The target is a DUF3240 domain-containing protein from Betaproteobacteria.

Target sequence: MSDINHTQLTLILPMALEEAVLDTLLEHPEWVSGFTSMEVSGHGQSQTCDTAAEKVRGRARRVRIDTVMQHADAVQLLALLKSIWPHPEVAYWMTDVQEFGRFV

Starting minibinder sequence: SLELRRLFYMYLREEGIPMSQEERRAAVRAAEAWLEANGIEADEETLADPARMRRIFEEFIREYLQ

In silico complex, binder last:
């Protein structure tokens, strides 16, 4: 496996975990150079809802975080995050990134 | 701001003060509150000045660790 391959790590979190997870990313600038976060609506058969209103509507408010880094770094970051939050409410996936950069 | 938090985490690492992850998060929140309480504006120009940010963080830390 090439160490120069980039991957996008995507996390889906409960709103309650947003601040703690973002702080953890900020503590590891050697892995994470940047990220994007957004509030999203969770839809599905999950039993996890944060409020009574979410239970009534069957939608759960979640945070999506996207971050691009070298694949080896993403593996280390994921292992750390799993160790801190070994919890089924956090979902993730990795996507190969063919090219990553800034225009200047 | 996230940039302020990032700079403070880097400062804590450089100083080598032994803190747990939870302690570092509490310190960051206290630093944010302290800056607001003292009217210290961490605007974009200030955040880009490493010497000024270091002096601000040193002042906070002296009070926080008393």
């Amino acid at each position: 496996m090439s160490d120069i391959n980039h991957t996008q790590l995507t996390l889906i979190l409960p709103m309650a975990l947003e601040e703690a997870v973002l702080d953890t990313l900020l503590e590891h600038p050697e892995w994470v150079s940047g990220f994007t976060s957004m509030e999203v609506s969770g839809h599905g058969q999950s039993q996890t809802c944060d409020t009574a209103a979410e239970k009534v509507r069957g939608r759960a408010r979640r945070v999506r975080i996207d971050t691009v880094m070298q694949h080896a770094d993403a593996v280390q970051l994921l292992a750390l995050l799993k160790s801190i939050w070994p919890h089924p409410e956090v979902a993730y996936w990795m996507t190969d990134v063919q090219e990553f950069g800034r225009f200047v | 701001s996230l940039e302020l938090r990032r700079l403070f985490y880097m400062y804590l690492r450089e100083e080598g003060i032994p803190m747990s992850q939870e302690e570092r998060r509490a310190a960051v929140r206290a630093a944010e509150a302290w800056l607001e309480a003292n009217g210290i504006e961490a605007d974009e120009e200030t955040l880009a000045d490493p010497a000024r940010m270091r002096r601000i963080f040193e002042e906070f830390i002296r009070e926080y660790l008393q």

All structures and binding effects described here are computed predictions, and none has been measured.

The first step is Y9H, in the binder's first helix, and it gives a predicted loss against the starting design. Histidine keeps a ring at this position but is smaller and more polar than tyrosine. Neither design can be placed on the target with confidence, so the loss cannot be traced to any contact. The starting design remains the best design so far.

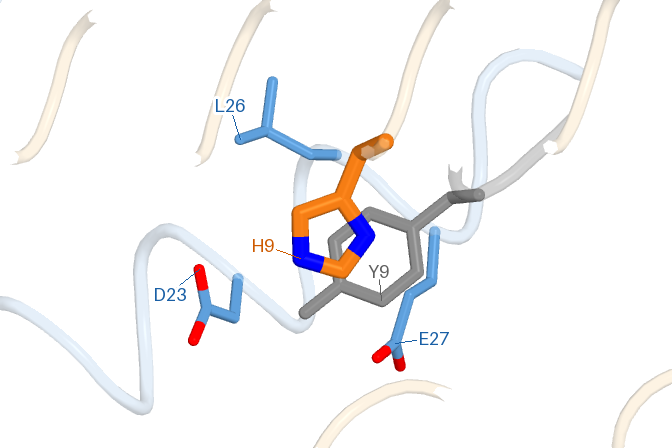
Y9H is shown beside target D23, L26 and E27, with the old side chain in gray, the new one in orange and the target's residues in blue. Each close-up shows one of several predicted models, with close polar atoms joined by dashes; the discussion ignores those that don't recur across predictions.

With L2G, near the beginning of the same helix, the binder is predicted to bind more weakly. Glycine removes the hydrophobic side chain and makes the backbone more flexible, which generally destabilizes a helix. Either effect could matter, but the binder's position is uncertain both before and after the edit. L2 stays.

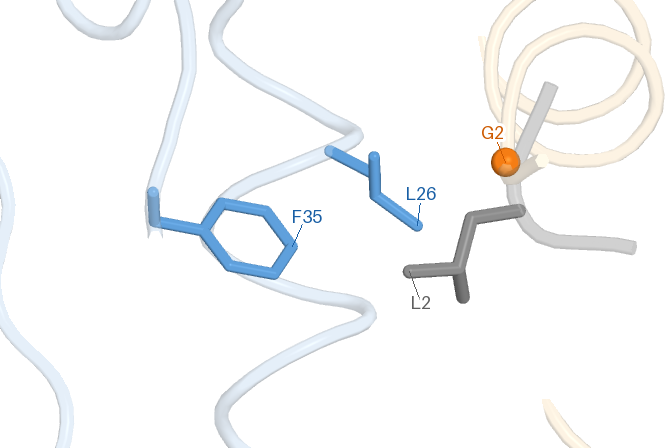
A close-up of L2G with target L26 and F35.

The next step, R25N in the binder's second helix, brings a predicted loss. A long, positively charged side chain gives way to a short, neutral one that is less suited to a helix. There is still no dependable model of the complex to show what this costs at the interface, and the edit is set aside.

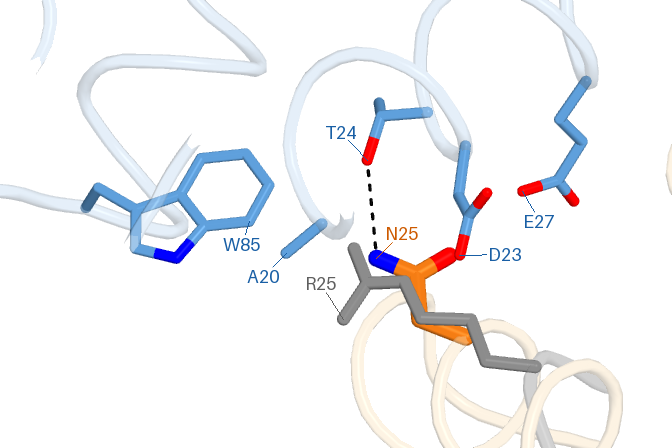
R25N is drawn with target A20, D23, T24, E27 and W85.

R13Q, in the first helix, is also predicted to weaken binding. Glutamine can make hydrogen bonds, but it lacks arginine's charge and some of its reach. With neither version settling into a clear position on the target, the role of that charge remains a guess. The binder keeps R13.

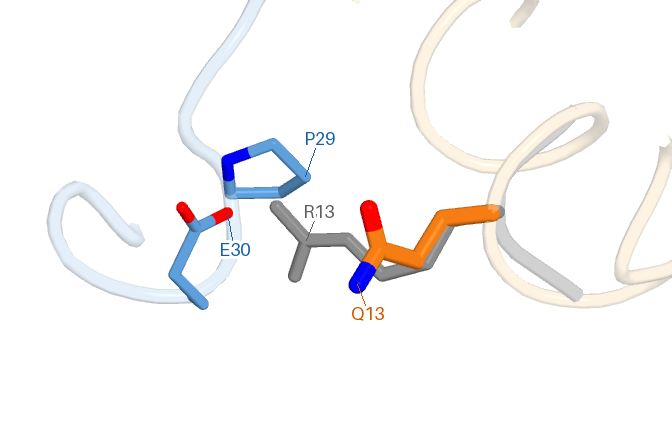
R13Q near target P29 and E30, with the old binder overlaid on the new pose.

Editing the first helix with R5H results in a predicted loss. Histidine is shorter than arginine and mostly uncharged at neutral pH, so it would be a poorer partner for an acidic residue. The models are too uncertain to identify such a partner, and the edit is dropped.

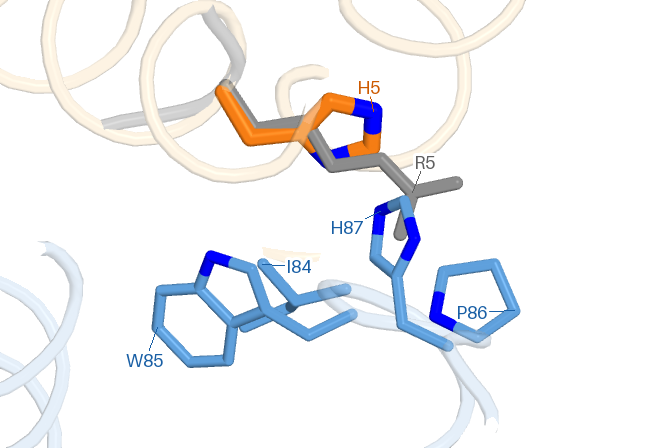
R5H with target I84, W85, P86 and H87, the old binder superimposed on the new pose.

R5N, at the same position, is likewise predicted to bind more weakly than the starting design. Asparagine and histidine both give up length and a dependable positive charge, which suggests that one or both are useful here. No reliable contacts are available to support that inference. R5 is retained.

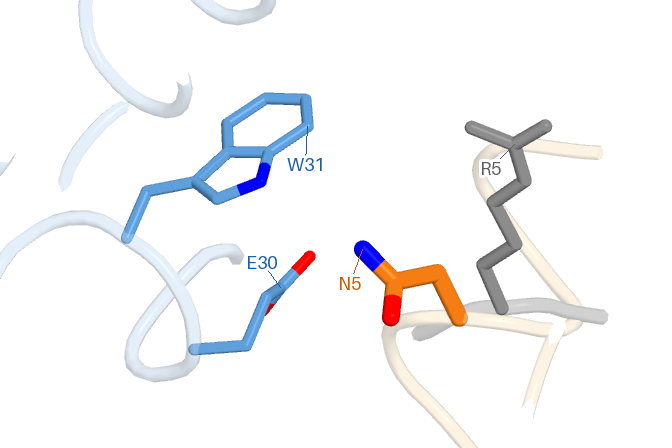
R5N beside target E30 and W31, with the old binder placed on the new pose.

One residue along, R6I produces a predicted loss. Isoleucine offers hydrophobic surface, but it branches close to the backbone and cannot bend and extend as arginine does. The binder's placement remains unresolved, leaving the result without a structural explanation, and the edit is discarded.

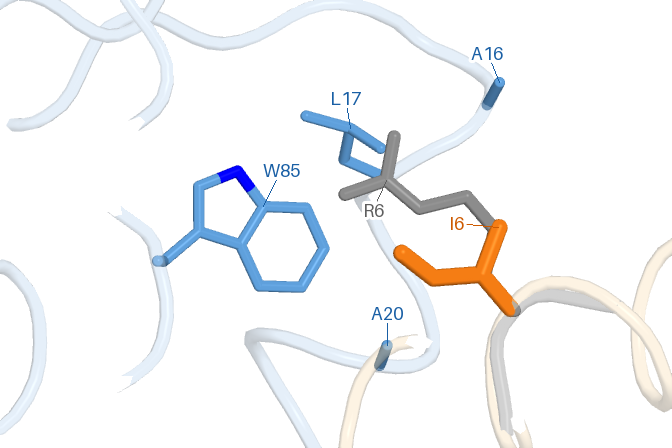
R6I with target A16, L17, A20 and W85, the old binder overlaid on the new pose.

The step to Y9T yields a predicted loss. Threonine keeps a hydroxyl group but removes the aromatic ring, so a hydroxyl alone seems unable to stand in for tyrosine. This reading is tentative, because neither complex is modelled with confidence. The starting sequence is still the best design so far.

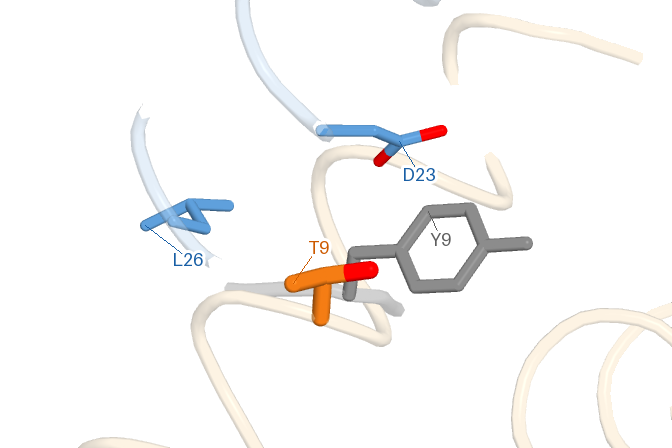
Y9T next to target D23 and L26, with the old binder superimposed on the new pose.

Q21R, in the second helix, gives a predicted gain. The binder now takes up a well-defined position on the target, with the new R21 resting against target I84. Arginine's long side chain has a nonpolar stretch that can lie along a hydrophobic residue such as isoleucine. Its charge may also suit a surface rich in acidic residues, although R21 makes no salt bridge in the model. Since the earlier placement was uncertain, the I84 contact may be only part of the explanation. Q21R is carried forward, and the following edits are made on this design.

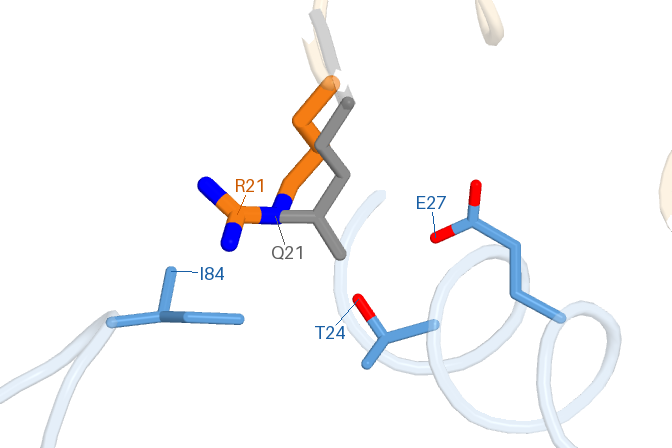
A close-up of Q21R with target T24, E27 and I84.

With L2F added, the binder is predicted to bind more tightly. Binder L2 sits against target L26 and F35, and phenylalanine keeps those same partners. The likely advantage is in how well it covers them: a broad aromatic ring can bury more of this hydrophobic patch than leucine does. The design carrying Q21R and L2F becomes the best design so far.

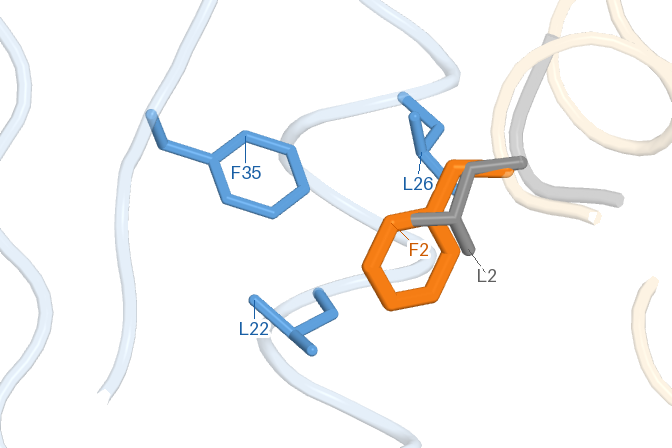
L2F is shown with target L22, L26 and F35.

R5K leaves predicted binding about the same. Binder R5 forms salt bridges with target E19 and D23 and lies against target L26. Lysine keeps the D23 bridge and the L26 contact but no longer pairs with E19. The second helix adjusts as well, with binder R25 gaining a salt bridge to target E19 and binder R29 losing its bridge to target D23. These basic residues appear able to trade acidic partners at little net cost, which would explain why another long, positive side chain is tolerated. The edit offers no clear benefit, so R5 stays.

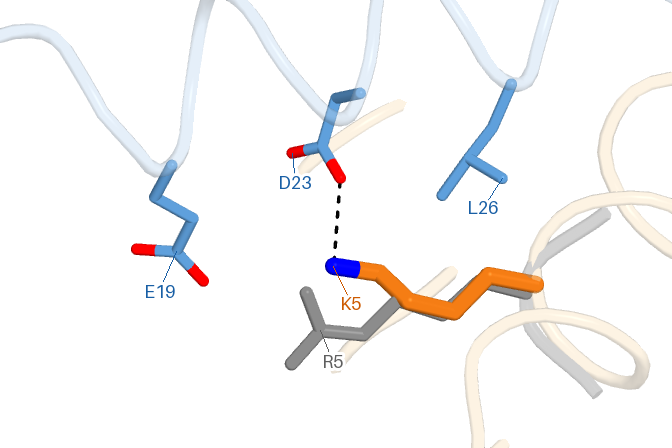
R5K beside target E19, D23 and L26.

In the second helix, R24S causes a large predicted loss. Binder R24 forms a salt bridge with target E27, and serine has neither the charge nor the length to replace it. The variant as a whole no longer has a reliable position on the target. This suggests that the R24 pairing helps hold the binder in place, and the edit is rejected.

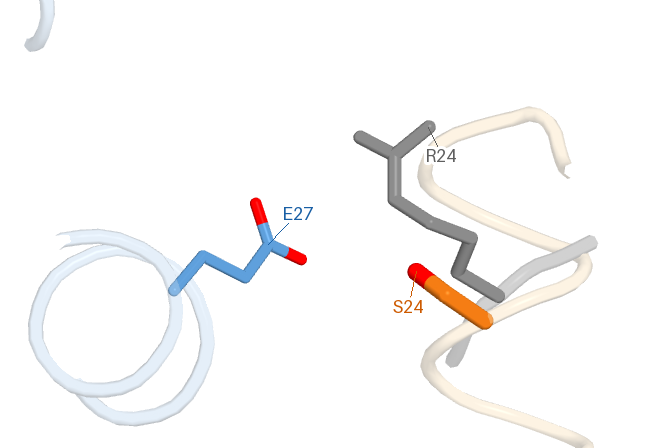
A close-up of R24S with target E27.

After F2V, the design is predicted to bind more weakly. Binder F2 touches target L26 and F35, whereas the shorter valine reaches only L26. The results at this position now follow side-chain size: phenylalanine is favored over both leucine and valine, and glycine fared worse than leucine in the starting design. Being hydrophobic is apparently not enough unless the side chain also spans the patch. F2 is kept.

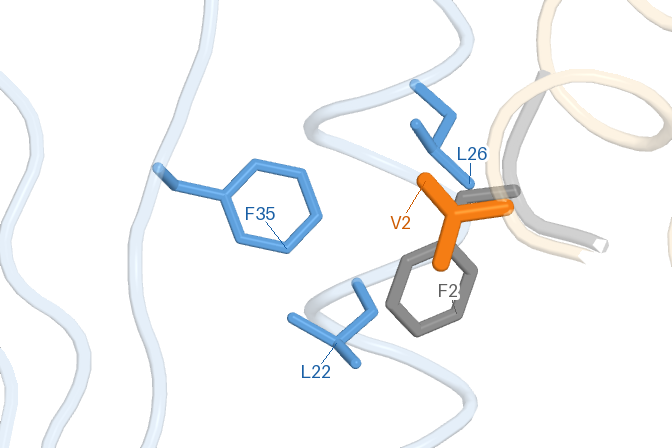
F2V is drawn with target L22, L26 and F35.

M10P leads to a large predicted loss. Binder M10 rests against target P29, and with proline in its place the complex can no longer be modelled confidently. Proline lacks the backbone amide hydrogen that a helix needs for its hydrogen bonding, and it tends to introduce a kink. The damage therefore probably extends beyond the P29 contact to the shape of the first helix, so this step says little about methionine's own contribution. The edit is not kept.

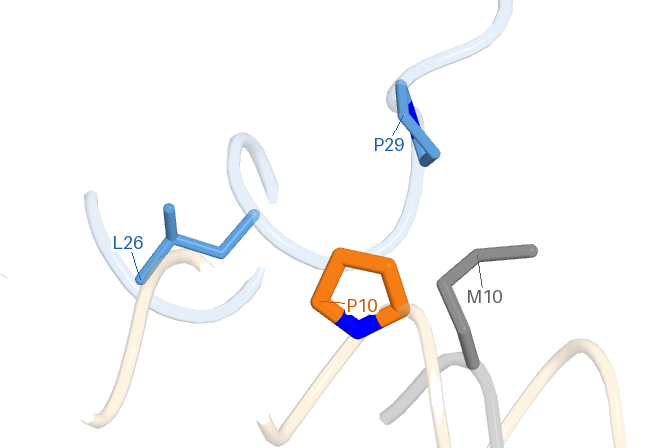
M10P with target L26 and P29.

For R24H, the outcome is a large predicted loss. As with serine, the salt bridge to target E27 can no longer be seen and the binder's placement becomes uncertain. Histidine is bulkier than serine and can donate hydrogen bonds, but it is short and only partly charged. Those properties seem inadequate for pairing with this glutamate, and R24 remains.

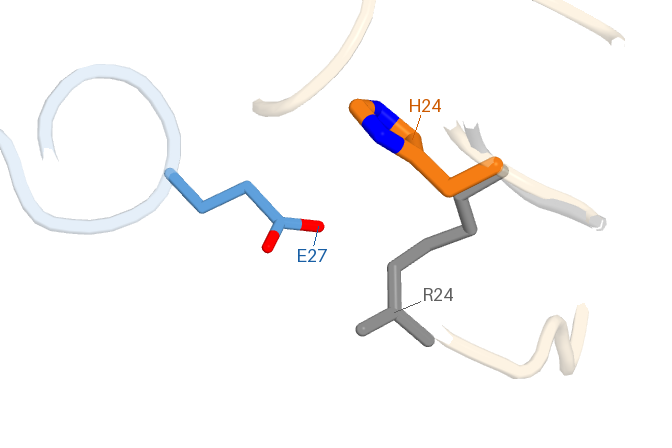
R24H beside target E27, with the variant overlaid on the earlier design's pose.

R24K gives a predicted loss, though a smaller one than serine or histidine. Lysine preserves the salt bridge with target E27, while elsewhere binder Y9 loses its hydrogen bond to target D23. That lost bond may simply be a sign of a shifted fit. Across the edits at position 24, a long, positive side chain appears necessary, and arginine may do best because its flat guanidinium group can engage a carboxylate more fully than lysine's amine. The best design so far is unchanged.

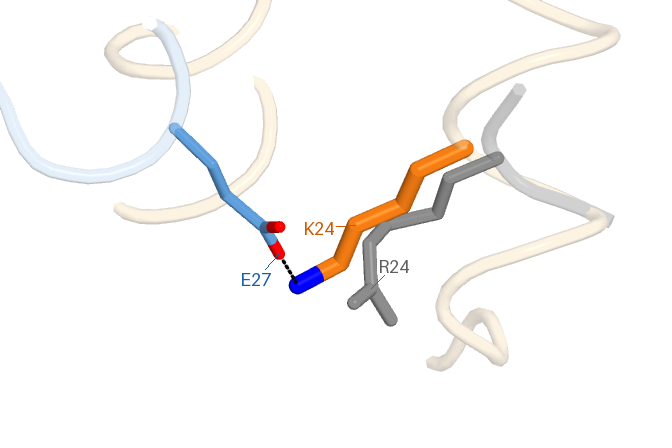
A close-up of R24K with target E27.

The step to Y9F delivers a large predicted gain. Binder Y9 lies across target D23, L26 and E27 and makes a hydrogen bond to D23. Phenylalanine gives up that bond but keeps the ring against the same residues, and neighboring binder M10 gains a contact with target E27. A hydroxyl at an interface must repay the cost of leaving water, and this one may not have done so. Removing it may also let the helix sit more snugly. Together with the earlier losses for histidine and threonine, this points to a large, nonpolar ring as the useful feature. Y9F joins Q21R and L2F in the best design so far.

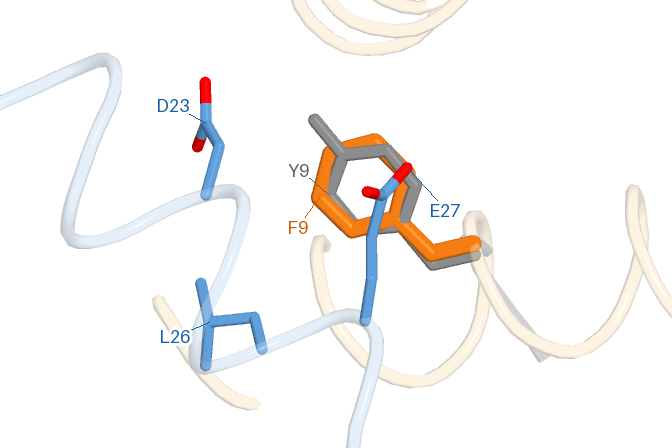
Y9F is shown with target D23, L26 and E27.

R13A brings a large predicted loss. Binder R13 makes a hydrogen bond to the backbone of target E27 and a salt bridge with target E30, while alanine has no persistent contact with the target. The effect spreads along the first helix, where binder R5 loses its contact with target L26 and binder M10 loses its contact with target E27. Alanine is well suited to helices, so the likelier cause is the removal of an anchor that holds this helix against the target. R13 is retained.

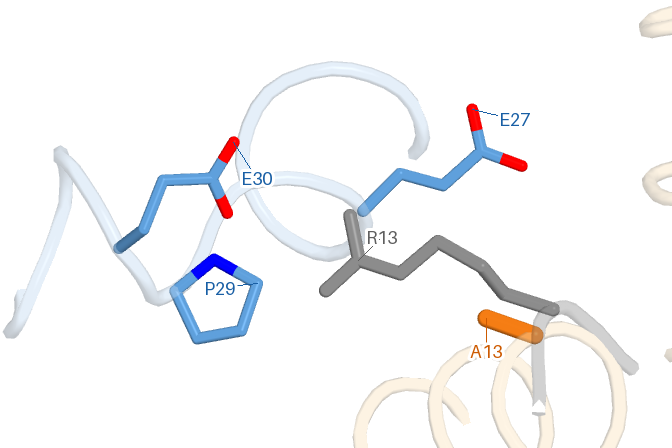
R13A with target E27, P29 and E30.

With R13W, the binder is predicted to bind far more weakly. Tryptophan is large but neutral and rigid, so it cannot reproduce arginine's salt bridge with target E30, and the binder no longer finds a dependable position. Glutamine, alanine and tryptophan differ greatly in size, yet each gives a predicted loss here. The site seems to call for arginine's combination of reach, charge and hydrogen bonding, and the edit is dropped.

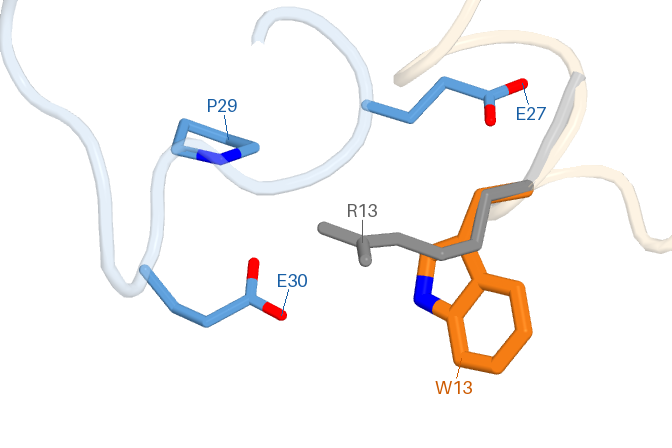
R13W near target E27, P29 and E30, with the variant superimposed on the earlier design's pose.

The best design overall carries L2F, Y9F and Q21R. It is predicted to bind far more tightly than the starting design, and its interface is modelled with confidence.

Final sequence: SFELRRLFFMYLREEGIPMSREERRAAVRAAEAWLEANGIEADEETLADPARMRRIFEEFIREYLQ

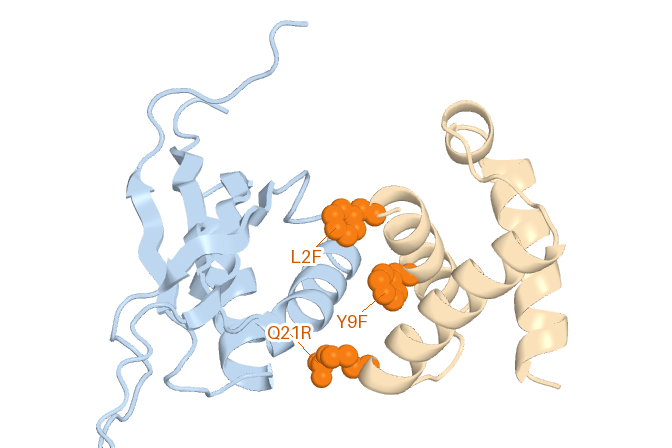
The whole final complex, with the target in pale blue, the binder in pale orange and the side chains that differ from the start as orange spheres.

On this target, the predictions favor a binder that covers the hydrophobic surface around target L26 and meets the surrounding acidic residues with long, positive side chains. The first helix supplies most of the cover. Phenylalanine is favored at binder position 2, where it touches target L22, L26 and F35 in the final model, and at position 9, where it lies over target D23, L26 and E27. Binder R5 and R6 also rest against target L26, and binder M10 against target E27 and P29. From the second helix, binder R21 reaches target I84.

Among the charged positions, the predictions most clearly favor arginine at binder 13, for target E30 and the backbone of E27, and at binder 24, for the side chain of target E27. The pairings with target E19 and D23 look more adaptable. Binder R5 and R29 form salt bridges with those residues, binder R25 pairs with target D23 while touching A20, and lysine serves about as well as arginine at position 5. The individual importance of binder R6, R25 and R29 is less certain, since R6 and R25 were edited only while the binder's placement was unclear, and R29 was never edited.

The predictions disfavor small side chains at binder position 2, polar groups or removal of the ring at position 9, and proline within the first helix at position 10. They also disfavor giving up the positive charge at positions 13 and 24, and more tentatively at position 5. At position 24, even lysine is predicted to bind more weakly than arginine.